# Variants of a minibinder against deoxyribose-phosphate aldolase

The target is a bacterial deoxyribose-phosphate aldolase.

Target sequence: MRTLLLGAIALFIVSCGETAEDLNAESIIAKAIETSGGATIDTSLIAFQFRDKFYRADRNNGRFKLERCTDAACKDTLDQLTNADFKRFVDQQEVTLSDSLVASLSGGVNSVHYFSVLPYGLDAKAVKPELVGEATIRGKHYYEVQVTFSEEGGGEDFEDTYMYWINKTDFTVDYLAYNYHVNEGGTRFREAYNIREVEGIRFADYNNYEPAEKFPPLQSLDSLYTSGSLSLLSKIELEDVTVE

Starting binder: DFDFDFGDLDEEIFKKLKKAYKKFKKKKDKGGKEFEKAEEALRKEIRKAILNIFVKYPMPQISVKKLKRLKRKVKKYFPDFKFDFFFLDFFDF

In silico complex, binder last:
């Protein structure tokens, strides 16, 4: 009974009714996951092309099979990561892999599938979100949610921190950033564009930027973006997305 | 028995890893075929631990952190065992 007939007054009423309760980092992320189609992702077959590879993700309420293929039919080389194992097939026959190749191929398959459905999975138990502020970017208002990964033992490891700019109106993730501390390290800022919905799931492509300073404060990246101080490194584009 | 903590792993995988390392240490001074089998068995269990991390922590930033921790623990608790780890930036594409 919150559908009101009055335009300007209705906007105030809707706004007041929404924000009167507890709004915290966890609830903001939960809304972002819901908006992205997280419930549909839980039980889905998602496929797309990314650069010169073909990806397929079969999910069923925590069980998964994440695949990467060198051809659309997945008959030449197929990498398959499941809850139980990682396998590579060449010409449809399983091959023996070195320790380092198992680890690197697993990570490569996992990382593409993970990013393709963000913010799906940001409510996992190990994820430690914190609402660190708000920002206005190109006339839109955002929650700034920082994500870290704390473990038992309280280590002093200040590695890899993530930041998400979550739209206050519709809870979309329009920007994200992170730093990393391997291979000399660095920082990335990503701008979502080419937004589309496929079978209730939100997909985006990203402009992938780098700041001049190696480890600036992540909160400063929105200002560096709007001032034109970030360098475009690459475009992250998903082609021919299908959902079943 | 030695006492160490690999708390990021499923209990079953941890038990098998611990058992495989004890056998590796026991056979190391003897060498030969039995040592080689024990070495390969330990290698297989470490590979399973790596995959268990991806299963339990499918988010790349979490799994990378857990892999770094696993690498440190393997170096600390299995110092006489050689295992080839790579660092990868799973988010850099």
């Amino acid at each position: 009974m919150r559908t009101l007939l009055l335009g300007a007054i209705a906007l105030f009423i809707v706004s007041c009714g929404e924000t009167a309760e507890d709004l915290n980092a966890e609830s903001i992320i939960a809304k972002a996951i819901e908006t992205s189609g997280g419930a549909t992702i839980d039980t889905s077959l998602i496929a797309f092309q990314f650069r010169d590879k073909f990806y397929r993700a079969d999910r069923n309420n925590g069980r998964f099979k994440l695949e990467r293929c060198t051809d659309a039919a997945c008959k030449d080389t197929l990498d398959q990561l499941t809850n139980a194992d990682f396998k590579r097939f060449v010409d449809q026959q399983e091959v023996t892999l070195s320790d380092s190749l198992v680890a690197s191929l697993s990570g490569g398959v996992n990382s593409v599938h993970y990013f393709s459905v963000l913010p799906y999975g940001l409510d996992a138990k190990a994820v430690k979100p914190e609402l660190v502020g708000e920002a206005t970017i190109r006339g839109k208002h955002y929650y700034e949610v920082q994500v870290t990964f704390s473990e038992e033992g309280g280590g002093e490891d200040f590695e890899d921190t993530y930041m998400y700019w979550i739209n206050k109106t519709d809870f979309t993730v329009d920007y994200l950033a992170y730093n990393y501390h391997v291979n000399e390290g660095g920082t990335r800022f990503r701008e979502a564009y080419n937004i589309r919905e496929v079978e209730g799931i939100r997909f985006a492509d990203y402009n992938n930027y780098e700041p001049a300073e190696k480890f600036p404060p992540l909160q400063s990246l929105d200002s560096l973006y709007t001032s034109g101080s970030l360098s475009l490194l690459s475009k992250i584009e998903l082609e021919d997305v299908t959902v079943e | 028995d030695f006492d160490f903590d690999f708390g990021d792993l499923d209990e079953e995988i941890f038990k098998k890893l611990k058992k495989a390392y004890k056998k590796f240490k026991k056979k190391k001074d003897k060498g030969g075929k039995e040592f080689e089998k024990a070495e390969e068995a330990l290698r297989k269990e470490i590979r399973k631990a790596i995959l268990n991390i991806f299963v339990k922590y499918p988010m790349p930033q979490i799994s990378v952190k857990k892999l770094k921790r696993l690498k440190r623990k393997v170096k600390k608790y299995f110092p006489d065992f050689k295992f080839d780890f790579f660092f990868l930036d799973f988010f850099d594409f």

All structures and binding changes here are computed predictions, not laboratory measurements.

## L51K and P58N

How does the starting binder fare with L51K in helix 2 and P58N in the following loop?

The pair is a predicted loss and is dropped. Originally, L51 packs against target D85 and F86, while the P58 backbone hydrogen-bonds to target N110. The variant cannot be placed reliably on the target, and neither change can be blamed alone.

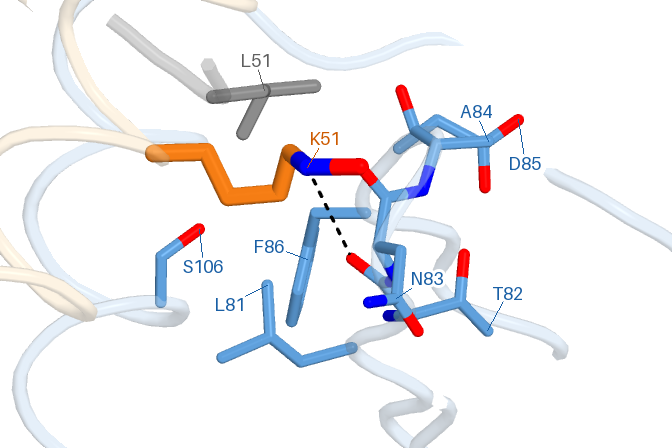
L51K near target D85 and F86, with the old side chain gray, the new one orange and target residues blue. Here and below, any dashes link polar atoms that lie close in one sampled model; the description keeps to bonds found in a majority of the models.

## M59P and Q61R

What about M59P in that loop, with Q61R in helix 3?

This variant underperforms in silico and is set aside. The incumbent rests M59 on target Y114 and F149, and Q61 on target Y162. Proline's short reach or arginine's charge may suit this aromatic patch poorly, but the new complex is too uncertain to tell.

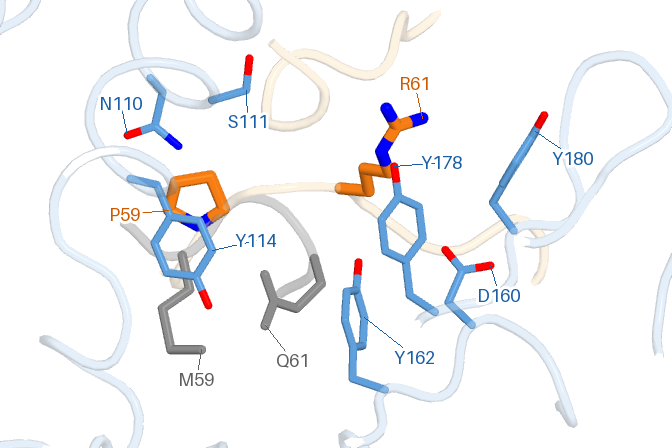
M59P and Q61R laid onto the incumbent's pose, near target Y114 and Y162.

## F93V

Can valine replace the binder's last residue, F93?

F93V is expected to hurt, so phenylalanine stays. It nestles among target F50, S111, F115 and I236, with backbone hydrogen bonds to target R190 and N208. No dependable arrangement emerges with valine, which is probably too small to fill this largely hydrophobic site.

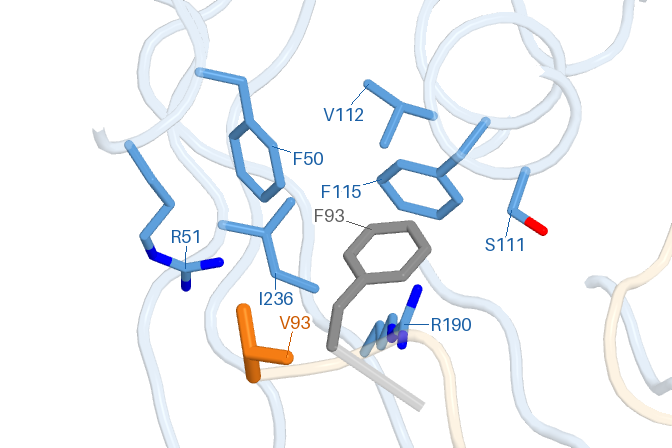
F93V among target F50, S111, F115 and I236.

## P60T

What does P60T do at the start of helix 3?

It is predicted to be tolerated, without displacing the incumbent. Proline packs against target S111 and Y114, whereas threonine only grazes target S111 and Y162. Binder P58 loses its hydrogen bond to target N110, but new contacts may compensate, including a hydrogen bond from binder K65 to the target F158 backbone.

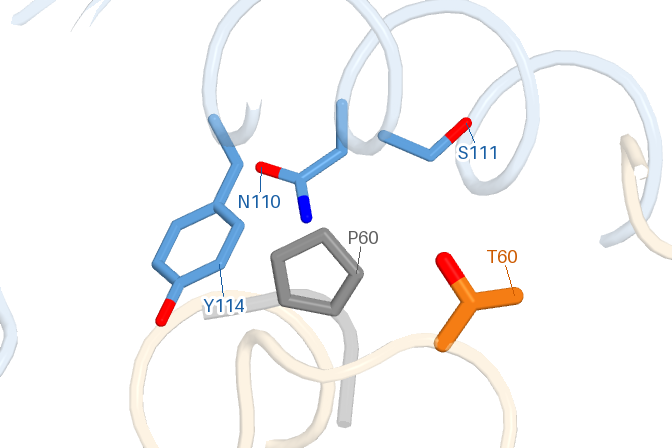
P60T beside target N110, S111 and Y114.

## Q61E

Does a negative charge in helix 3, from Q61E, matter?

Predicted binding is about the same, and the change is not kept. Glutamate only brushes target Y162, where glutamine packs, while binder R72 gains a salt bridge to target D157. The two effects may cancel.

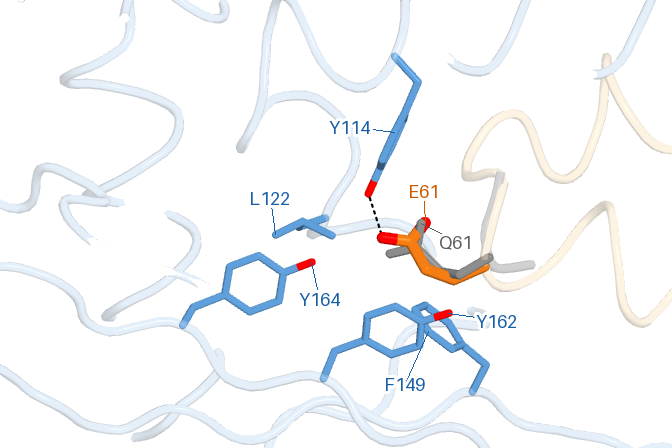
Q61E near target Y114, F149 and Y162.

## M59F and K66S

What follows from M59F in the loop and K66S in helix 3?

Together they are predicted to be damaging, and the incumbent stands. M59 lies against target Y114 and F149, while K66 hardly reaches target E151. A rigid ring might fit worse than flexible methionine, but the changes are not separated and the variant's placement is uncertain.

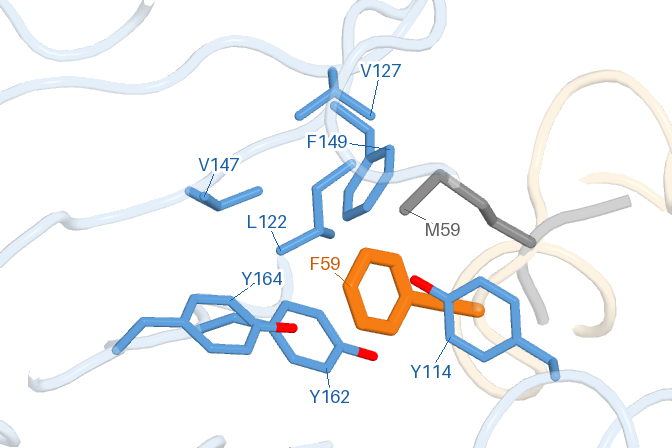
M59F among target Y114, L122, F149 and Y162.

## P60Q

How does glutamine do at the start of helix 3?

P60Q brings a predicted loss and is discarded. Proline's packing against target S111 and Y114 gives way to a complex too uncertain to interpret. Since threonine is tolerated, the position may need a compact side chain more than proline specifically.

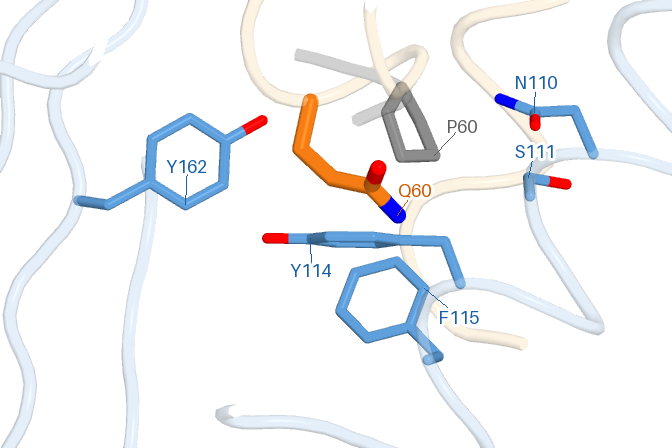
P60Q laid onto the incumbent's pose, near target S111 and Y114.

## R43V and F93L

What happens when R43V in helix 2 accompanies F93L in the tail?

The combination is expected to hurt, and neither change is kept. Valine cannot reproduce the salt bridge from R43 to target D99, and leucine lacks the ring that meets target F50 and F115. Either could matter, and no trustworthy new contacts are available.

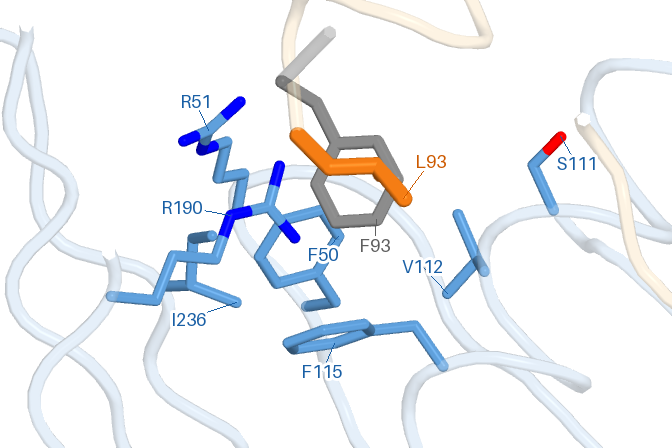
F93L among target F50, V112, F115 and I236.

## K65R and F83S

Do K65R in helix 3 and F83S in the tail shift the prediction?

The variant ties in silico, leaving the incumbent in place. Unlike K65, which has no steady partner, arginine forms salt bridges with target E151 and E159 and packs against D157. However, serine gives up F83's contact with target D99, and binder D84 comes near that like charge, possibly offsetting the new attractions.

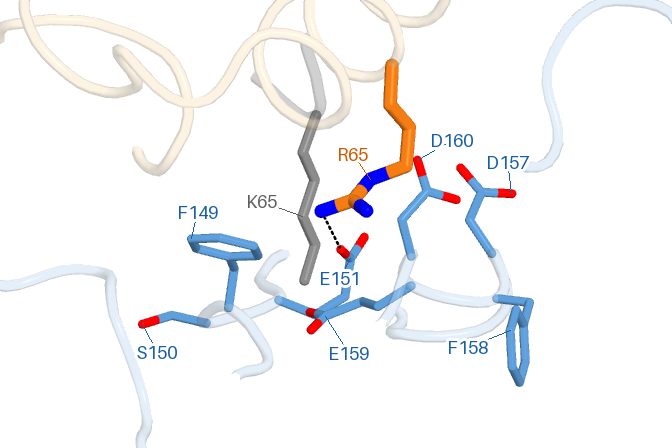
K65R near target E151, D157 and E159.

## M59Q and F91Y

How does the binder respond to M59Q in the loop and F91Y in the tail?

It underperforms in silico, so both changes are dropped. In the incumbent, M59 meets target Y114 and F149, and the F91 backbone hydrogen-bonds to target Y178 and R190. A polar amide may suit methionine's aromatic neighbours poorly, but without a reliable structure or separate variants the cause stays open.

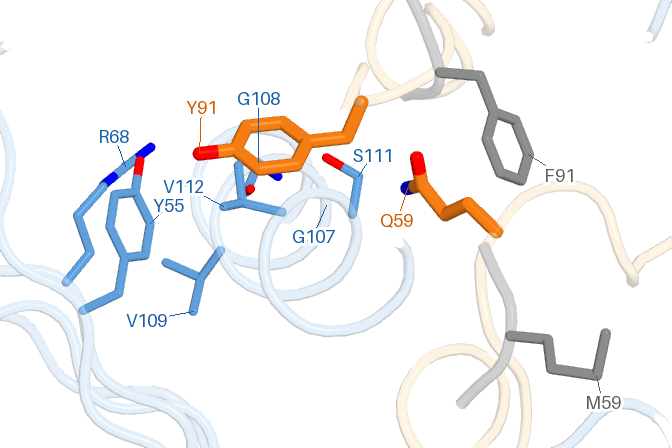
M59Q and F91Y laid onto the incumbent's pose, with target G107, G108, S111 and V112 drawn.

## L51I

What comes of L51I, a swap between isomers in helix 2?

It gives a large predicted gain and becomes the incumbent. Leucine contacts target D85 and F86; isoleucine contacts target L81, A84 and D85. Branching closer to the backbone may fit this surface better while preserving hydrophobic character. Elsewhere, binder R47 gains packing against target V102, and binder K65 and F86 gain hydrogen bonds to target F158 and S100, respectively, suggesting that the wider interface settles differently.

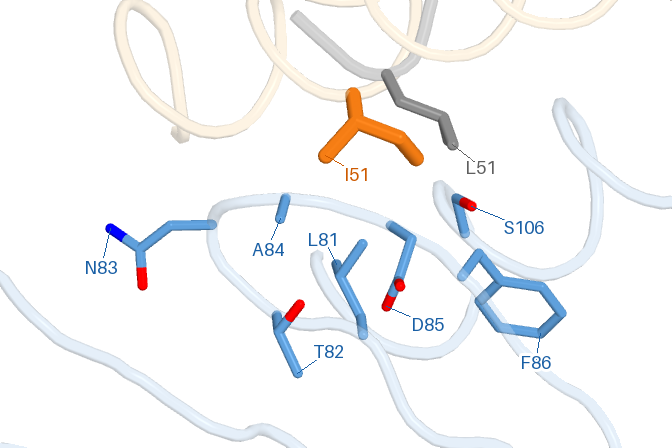
L51I beside target L81, A84, D85 and F86.

## K65R and F90N

With I51 in place, what do K65R in helix 3 and F90N in the tail do?

They are predicted to be tolerated, but the incumbent remains. Arginine trades lysine's hydrogen bond to the target F158 backbone for packing against target D157 and a salt bridge to D160. F90 has no consistent partner in the incumbent, and asparagine only skims target Y180 and V182. Other contacts both appear and disappear, perhaps balancing out.

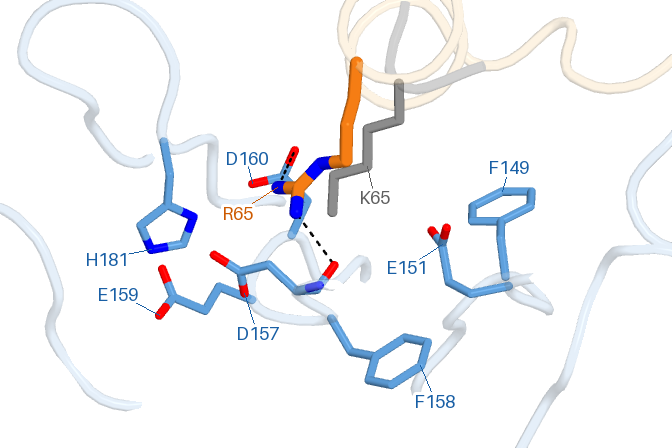
K65R near target D157, F158 and D160.

## V55Y and R69S

Where do V55Y in helix 2 and R69S in helix 3 lead?

The result is a predicted loss, and neither is carried forward. Valine lies against target F64 and N83, whereas tyrosine keeps only F64. Serine loses arginine's faint contact with target E152 and G153. Tyrosine may be too bulky here, though its effect is not isolated.

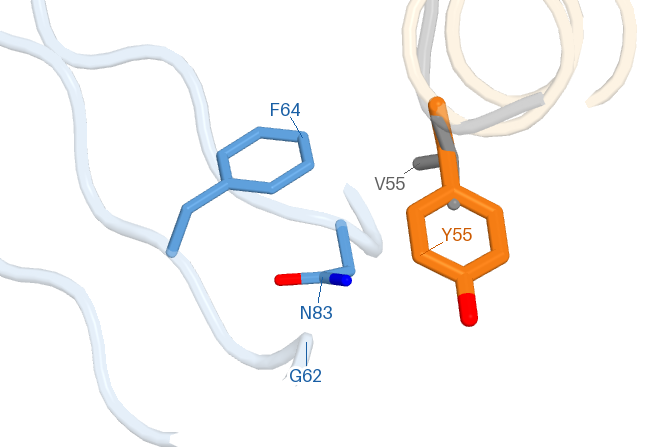
V55Y beside target G62, F64 and N83.

## V55Q

What does V55Q do on its own?

It is predicted to be damaging, so valine stays. Glutamine touches target F64 but not N83. Despite new hydrogen bonds elsewhere, binder I51, Q61 and F93 lose contacts with target A84, Y162 and N208, respectively. Together with the tyrosine variant, this suggests that a small hydrophobic side chain seats helix 2 better.

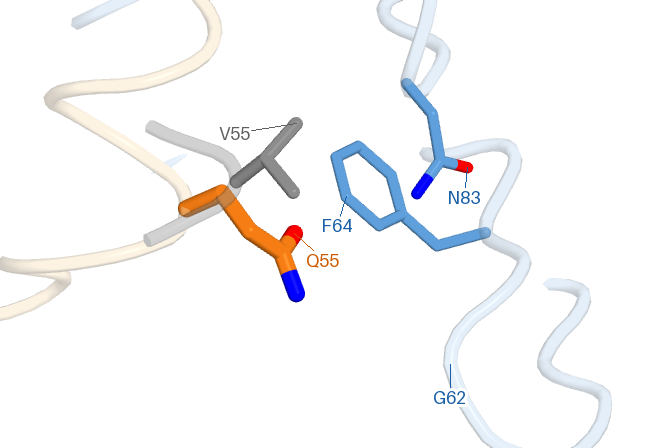
V55Q beside target G62, F64 and N83.

## R69K and F86G

How do R69K in helix 3 and F86G in the tail compare with the incumbent?

The pair outperforms it in silico and is kept. Lysine, like arginine, only grazes target E152 and G153. Glycine gives up binder F86's packing and backbone hydrogen bond with target S100. Meanwhile, binder V64 gains packing against target V182, and the binder F93 backbone gains a hydrogen bond to target R190 while losing one to S234. Glycine might let the tail settle more freely, but the contacts do not clearly explain the gain, and neither change can be credited alone.

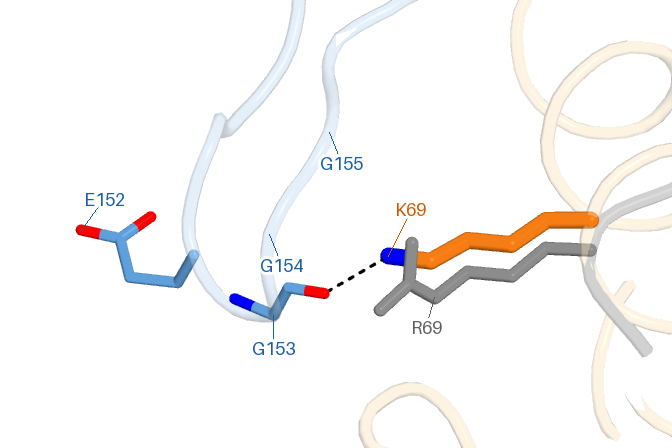
R69K near target E152 and G153.

## L51I, R69K and F86G together

The best design carries these three changes and shows a large predicted gain over the start, with a confidently modelled interface.

Final binder: DFDFDFGDLDEEIFKKLKKAYKKFKKKKDKGGKEFEKAEEALRKEIRKAIINIFVKYPMPQISVKKLKKLKRKVKKYFPDFKFDFGFLDFFDF

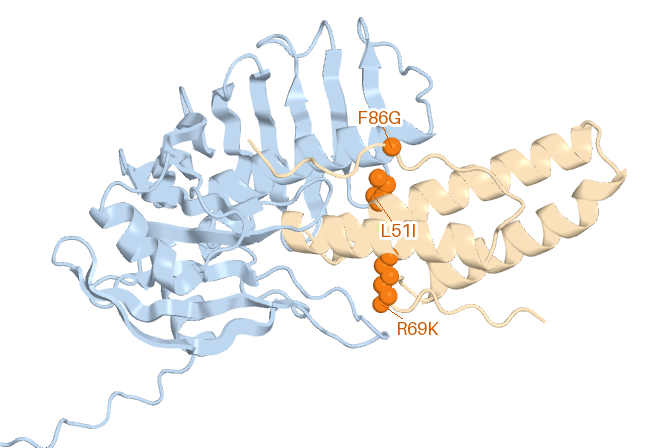
The whole final complex, with the target pale blue, the binder pale orange and the changes L51I, R69K and F86G as orange spheres.

## What this target wants from a binder

On helix 2, the predictions favor branched hydrophobic side chains: I51 against target L81, A84, D85 and F86, and V55 against target F64 and N83. Binder R43 and R47 supply positive charge opposite target D99. Further along, flexible, nonpolar M59 and a compact residue at 60 appear to suit the aromatic patch around target Y114. In the tail, aromatic F93 fills the site lined by target F50, V112, F115 and I236, while binder D92 pairs with target R188.

The single changes expected to hurt are glutamine at 55 or 60 and valine at 93. Lysine at 51, tyrosine at 55, leucine at 93 and the replacements for M59 also look unfavorable, though each is seen only alongside another change. Variants with extra salt bridges from helix 3 merely tie, so the predictions seem to favor close hydrophobic fit over added charge pairs.